# Tuning a nanobody against a Deinococcus mRNA interferase

The starting design is a nanobody modelled against an mRNA interferase from Deinococcus. All structures and binding verdicts here come from computation, not experiment.

Target: MRRGEVWDIRYPLVARENSEPYGHGPVVIISSDRFNESAIRTVLIAVLTSNLRLERAPGNVLLIADSGNGLASDSVLNVSQLLVVDKARLVSRRGAIDEVSLELLDRGLKLVLALI

Starting nanobody: QVQLVESGGGSVQAGGSLRLSCAASGRTFSINFVAWFRQAPGKERENVAVINWSSGDTYYAESVKGRFTISRDNAKNTVYLQMNSLKPEDTAVYYCAANGDEILLIVNEDMFAYWGQGTQVTVSS

Co-folded model of the target and the binder:
Amino acid sequence: MRRGEVWDIRYPLVARENSEPYGHGPVVIISSDRFNESAIRTVLIAVLTSNLRLERAPGNVLLIADSGNGLASDSVLNVSQLLVVDKARLVSRRGAIDEVSLELLDRGLKLVLALI
Amino acid sequence: QVQLVESGGGSVQAGGSLRLSCAASGRTFSINFVAWFRQAPGKERENVAVINWSSGDTYYAESVKGRFTISRDNAKNTVYLQMNSLKPEDTAVYYCAANGDEILLIVNEDMFAYWGQGTQVTVSS
């Protein structure tokens, strides 16, 4: 698994005490390829939403569904909603976001994390 | 594309029960998650319960767990919130919300594209 790939995840890795109202669906890997290839059991992901109004939030990235990213519908990649997930919960690869979207993601993460 | 209409709000004494309804219309096949949120005066809107439309899986906020039940009737495109053992702190405007996401990793209001107008619930001592 590599940075910018779209994967299906079955469960959130953020521990909640109760059942989660979730199935499985797409997330975007944002941790570096070096971290993802290491013995560390986790990766960082960013959340996707069909609430397209969130494109207006600073740093968020609109993703147009296509065969390359494997998304079923247009989505917003939410850079303020980052999660740590166990690699074992990433069940299948759908595709990857394109270079333009990855560059926009990089800018959004720098903004949210206060990195120049 | 989706309209949500809440009903069933009102006034009730502490310890009482109410059942809220959320009727969905329009392109309802695109809904995957339906949630109830509430907002008390002077407070931020908070999630109360969520149901996955297709699987029936549910989630409840800790403050309502064991007292509230979210359920669905797919034939009527309606989601219910059965509220039992009501307390004065349950007093709020209750909102129905929906989205089309395949998975719901974070439950906050930003994740929901469709909202009803709200229904008032008042619980008196």

Numbering runs sequentially along each chain. The nanobody binds mostly through CDR3, which lays I103 and L105 against target I9 and its neighbors and reaches target T49, S50 and R94 with acidic side chains. CDR1 and CDR2 meet the target loop spanning R16 to Y22. Substitutions are always in the nanobody, and each mutant is compared with its parent, the best design so far.

## 1. F33Y, E102M, D110N

F33 rests on target Y22, E102 forms a salt bridge with target R94, and D110 meets target N51 and L54. What follows from changing all three?

Predicted affinity decreases sharply, and no reliable pose emerges. Losing the salt bridge may contribute.

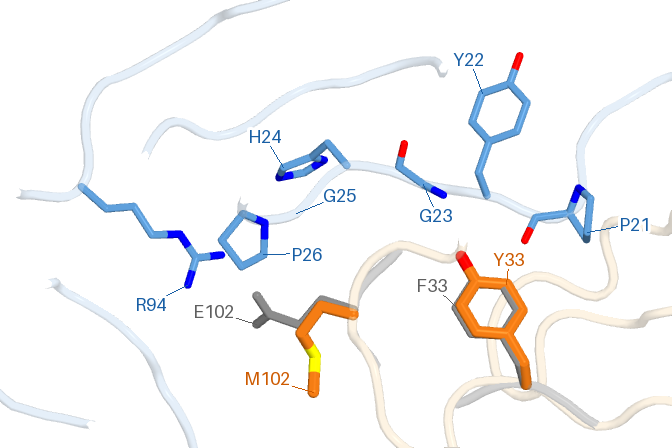
E102M and F33Y near target Y22 and R94, with old side chains gray, new ones orange and target residues blue. The close-ups each come from a single predicted structure, whose polar contacts are dashed; only those that persist from model to model count as bonds in the text.

## 2. Y59E, F112Y

Y59 hydrogen-bonds to target R16 and lies against N18, while F112 grazes target N51 and R53. How do glutamate and tyrosine compare?

The mutant is a far poorer predicted binder, with no dependable pose. Glutamate could pair with arginine, but probably cannot replace the ring's packing.

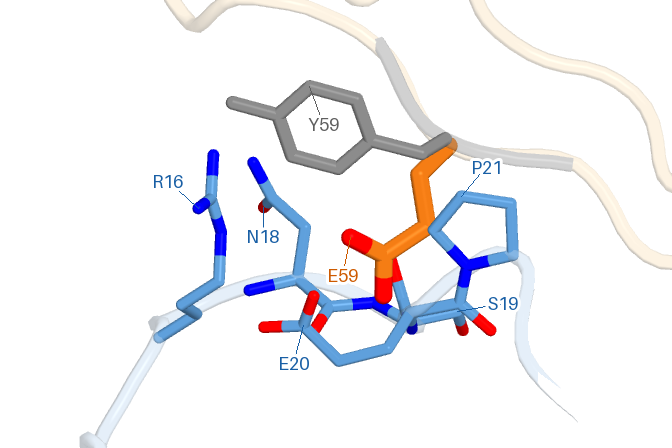
Y59E beside target R16 through P21.

## 3. N52S, T58H, E102D

N52 and T58 only brush the target around P21, whereas E102 contacts target P26 and R94. What does this trio do?

It is computed to be unfavorable, and the pose is uncertain. Aspartate keeps the charge but may lack the reach.

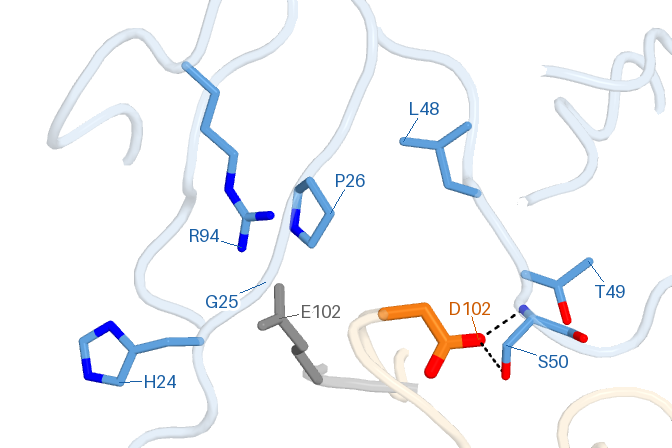
E102D near target P26, S50 and R94.

## 4. D101E, I103P, L104V

D101 hydrogen-bonds to target S50, I103 covers target I9 and G23 to G25, and L104 has no stable contact. How does CDR3 respond?

Predicted affinity increases, and this mutant becomes the parent. P103 sits on target H24 to P26, V104 makes a backbone hydrogen bond with target H24, and V107 gains target P21. E101 only skims target A72 and S73. Proline may stiffen the loop in a useful shape, though no substitution is tested alone.

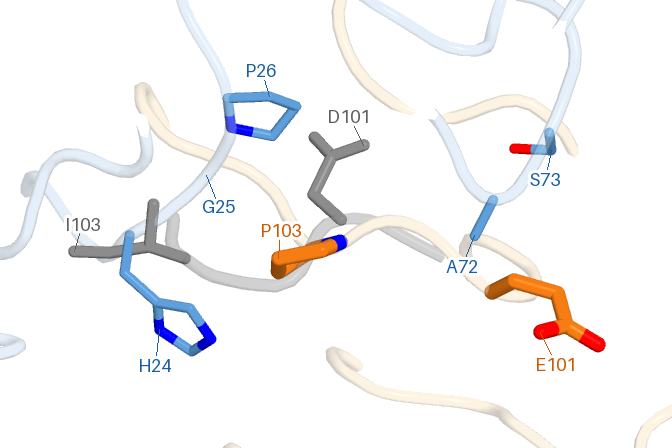
I103P and D101E with target H24 to P26, A72 and S73.

## 5. R27K, Y59I

R27 makes no lasting target contact, and Y59 now leans on target L13, A15 and P21. What do lysine and isoleucine bring?

This is a better predicted binder and takes over as parent. K27 still has no steady partner, but in a shifted pose I59 packs against target L13 and Y22. V50 also reaches target Y22, and E101 bonds to the backbone of target S73. A compact hydrophobe at 59 plausibly suits this nonpolar patch.

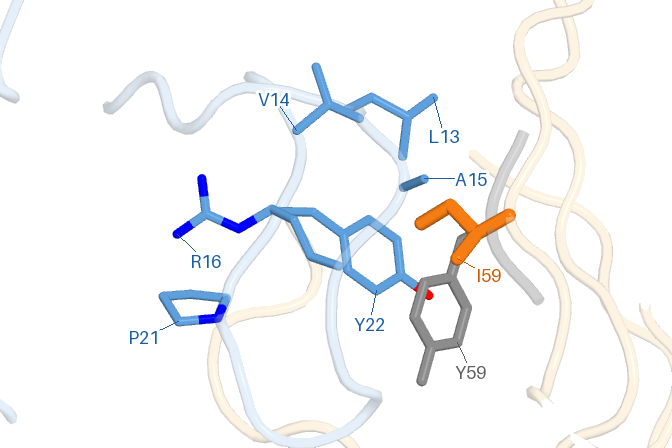
Y59I among target L13 to R16, P21 and Y22.

## 6. F29L, D57E, E101A

F29 grazes target A72 and D57 touches target L13. E101 bonds to the backbone of target A72 and S73 and pairs with R94. What happens when they change?

The set is computed to be strongly unfavorable, leaving no trustworthy pose. Alanine can make none of glutamate's side-chain bonds, a likely cause.

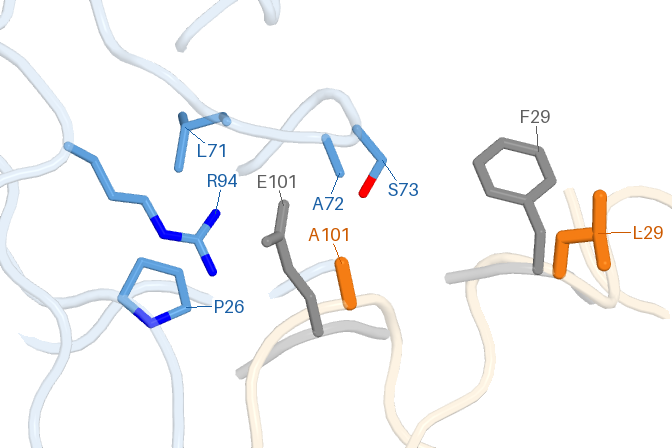
E101A and F29L near target A72, S73 and R94.

## 7. P103Y, V107L, M111I

P103 fits against target I9 and G23 to G25, V107 against target N18 to E20 and Y22, and M111 against target V47. How do the replacements fare?

Predicted affinity decreases steeply, and the complex cannot be placed with confidence. Tyrosine may be too bulky so near the target backbone.

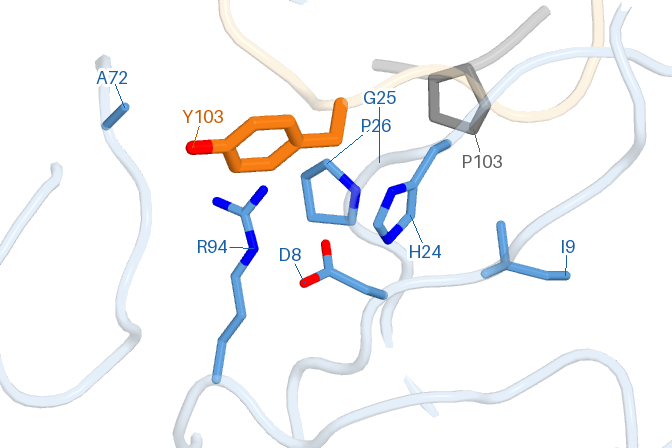
P103Y beside target I9 and H24 to P26.

## 8. I59T, F112Y

I59 contacts target L13 and Y22, and F112 barely reaches that same tyrosine. What does a hydroxyl at each position do?

The result is a poorer predicted binder. The pose moves, T59 trades target Y22 for R16, and F33 loses target Y22 too. Y112 only brushes target N51 and R53. Threonine may be too small and polar to hold the cluster together.

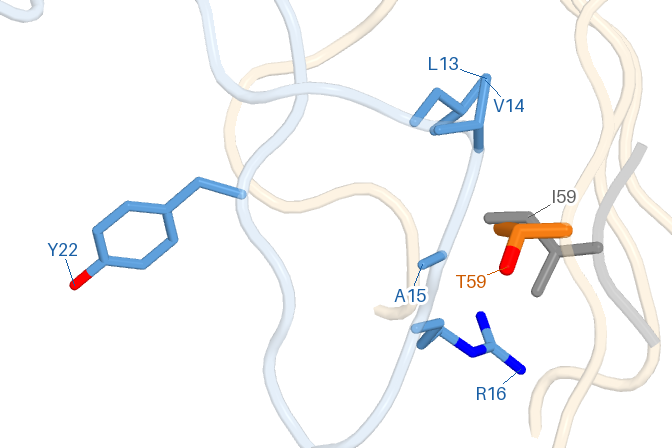
I59T with target L13, R16 and Y22.

## 9. V50P, E102D

V50 in CDR2 touches target Y22, while E102 now lies on target T49 and hydrogen-bonds to S50. How do proline and aspartate perform?

Predicted affinity decreases greatly. P50 keeps its contact, but D102 turns to target A72 and R94, and I59 loses target Y22. The new salt bridge seemingly cannot offset the lost bonds to target S50, although proline may also distort the nanobody.

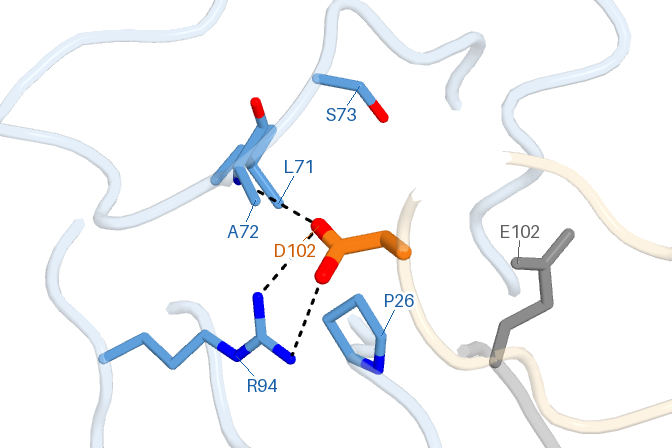
E102D near target A72, S73 and R94.

## 10. P103Q, F112Y, A113Q

P103 nestles against target G23 to G25, F112 skims target Y22, and A113 meets target S50 and N51. What comes of more polar side chains?

They are computed to be unfavorable. In an altered pose, Q103 hydrogen-bonds to target R94 and Y112 to target Y22, but Q113 makes little contact and G100 loses its bond to target S50. The added hydrogen bonds apparently do not repay the lost fit.

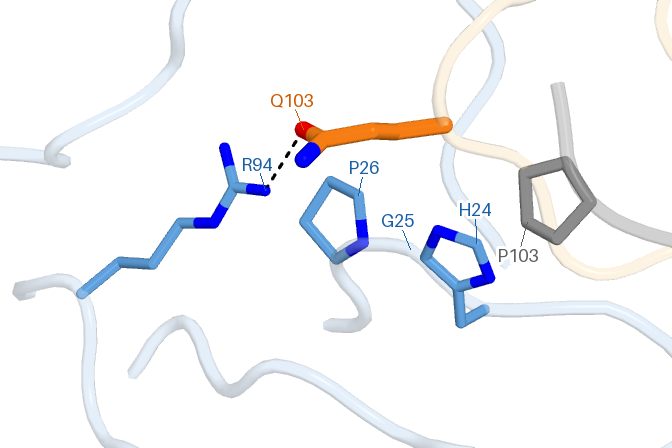
P103Q with target H24 to P26 and R94.

## 11. V107A, Y114F

V107 lies along target N18 to E20 and Y22, and Y114 rests on target S50. What is the effect of trimming both?

This mutant is a much poorer predicted binder. A107 has no stable contact, F114 scarcely meets target S50, and L105 leaves target I9. Alanine is probably too short to reach the loop.

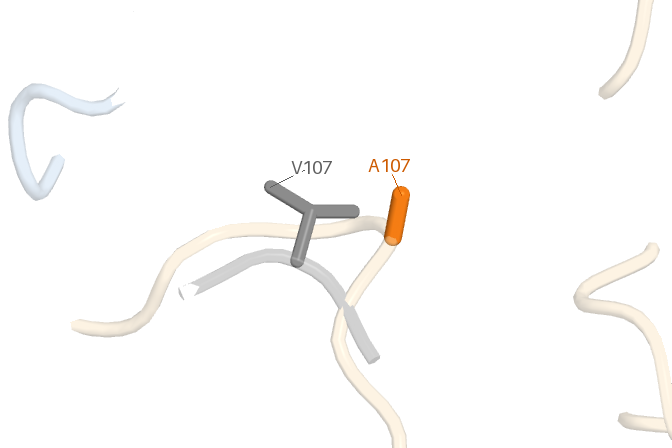
V107A, with no target residue near enough to draw.

## 12. L105F, V107L

L105 contacts target I9, Y11 and L83, while V107 lines the target loop near Y22. What does extra bulk do?

Predicted affinity is essentially unchanged, so the parent stays. F105 gives up target I9 but adds P21, V27 and V47. L107 only grazes target Y22, and F33 and I59 lose target L13. Gains and losses may cancel.

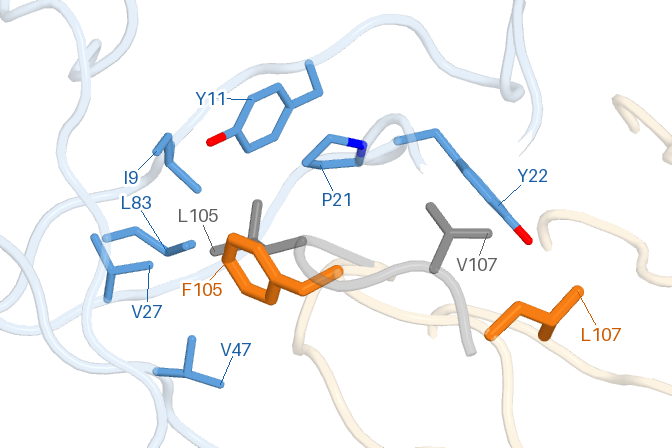
L105F and V107L with target I9, Y11, Y22, V47 and L83.

## 13. I106S, D110H, A113K

I106 rests on target Q81, D110 just reaches it, and A113 adjoins target S50 and N51. How does this combination behave?

It is computed to be highly unfavorable, without a credible pose. The modest original contacts do not explain so large a loss.

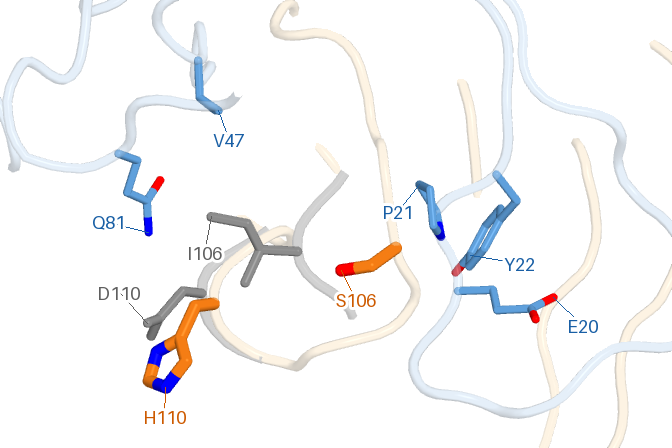
I106S and D110H near target V47 and Q81.

## 14. E101T, Y114H

E101 links target A72, S73 and R94, and Y114 touches target S50. Where do threonine and histidine lead?

Predicted affinity decreases markedly. T101 bonds only to target S73, and H114 loses steady contact. As the pose shifts, E102 takes over target A72 and R94 but gives up T49 and the S50 backbone. One glutamate seems unable to serve both sites.

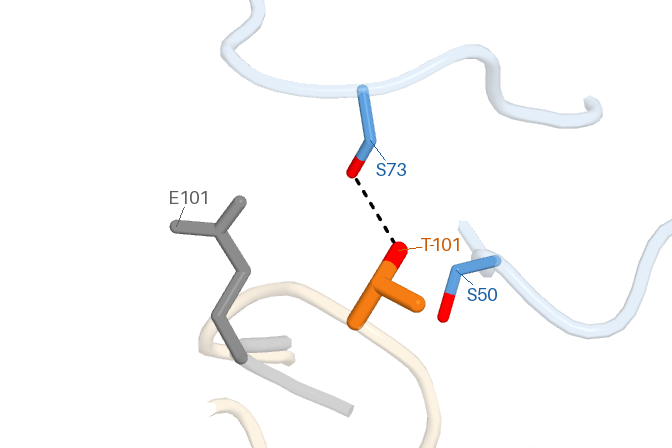
E101T with target S50 and S73.

## 15. V50P, E101V, A113G

V50 meets target Y22, E101 pairs with target R94, and A113 sits by target S50 and N51. What do these three substitutions yield?

They give a far poorer predicted binder with a displaced pose. P50 retains target Y22, but V101 and G113 hardly touch the target, and E102 loses its bonds to target S50. Removing the acid at 101 again looks costly, though it is never removed alone.

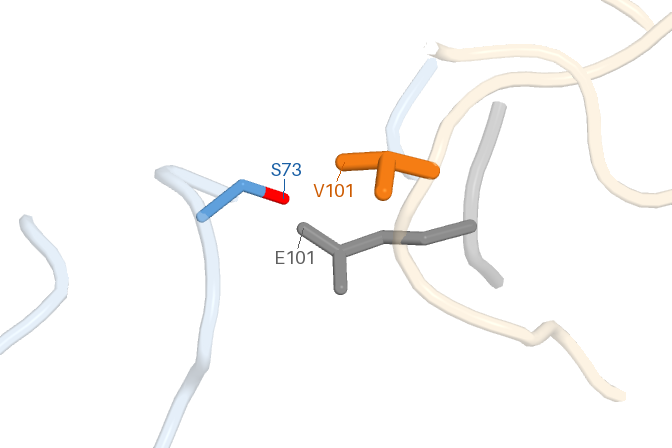
E101V beside target S73.

## The best design

Mutant 5 is the best overall, carrying R27K, Y59I, D101E, I103P and L104V. It is a much better predicted binder than the start, with moderate confidence in its modelled interface.

Final nanobody: QVQLVESGGGSVQAGGSLRLSCAASGKTFSINFVAWFRQAPGKERENVAVINWSSGDTIYAESVKGRFTISRDNAKNTVYLQMNSLKPEDTAVYYCAANGEEPVLIVNEDMFAYWGQGTQVTVSS

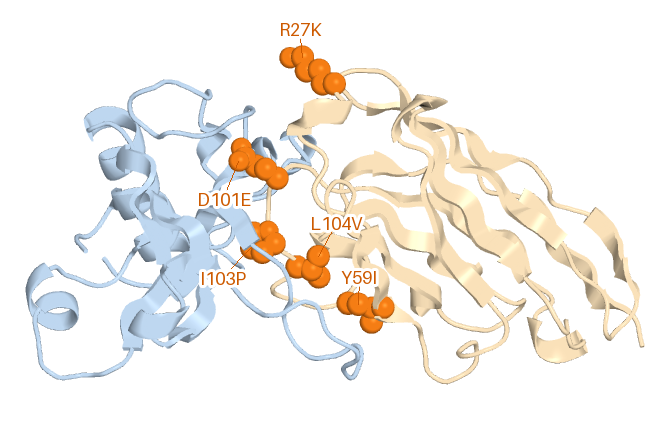
The final complex, with the target pale blue, the nanobody pale orange and changed side chains as orange spheres.

## What this target wants

The predictions favor two glutamates in CDR3: E101 for target A72, S73 and R94, and E102 for target T49 and S50. Next to them, compact P103 fits against target G23 to G25, and V104 pairs its backbone with target Y22.

Hydrophobic side chains supply much of the rest. F33, V50, I59 and V107 gather around target Y22, while leucine at 105 covers target I9, Y11 and L83. Phenylalanine at 105 appears tolerated alongside L107.

The predictions argue against shortening or neutralizing either glutamate, putting a small polar or acidic residue at 59, enlarging 103, or trimming 107 to alanine. V50P, F112Y and changes at 113 or 114 also appear only in poorer predicted binders. Since every mutant combines substitutions, these preferences for individual positions remain inferences.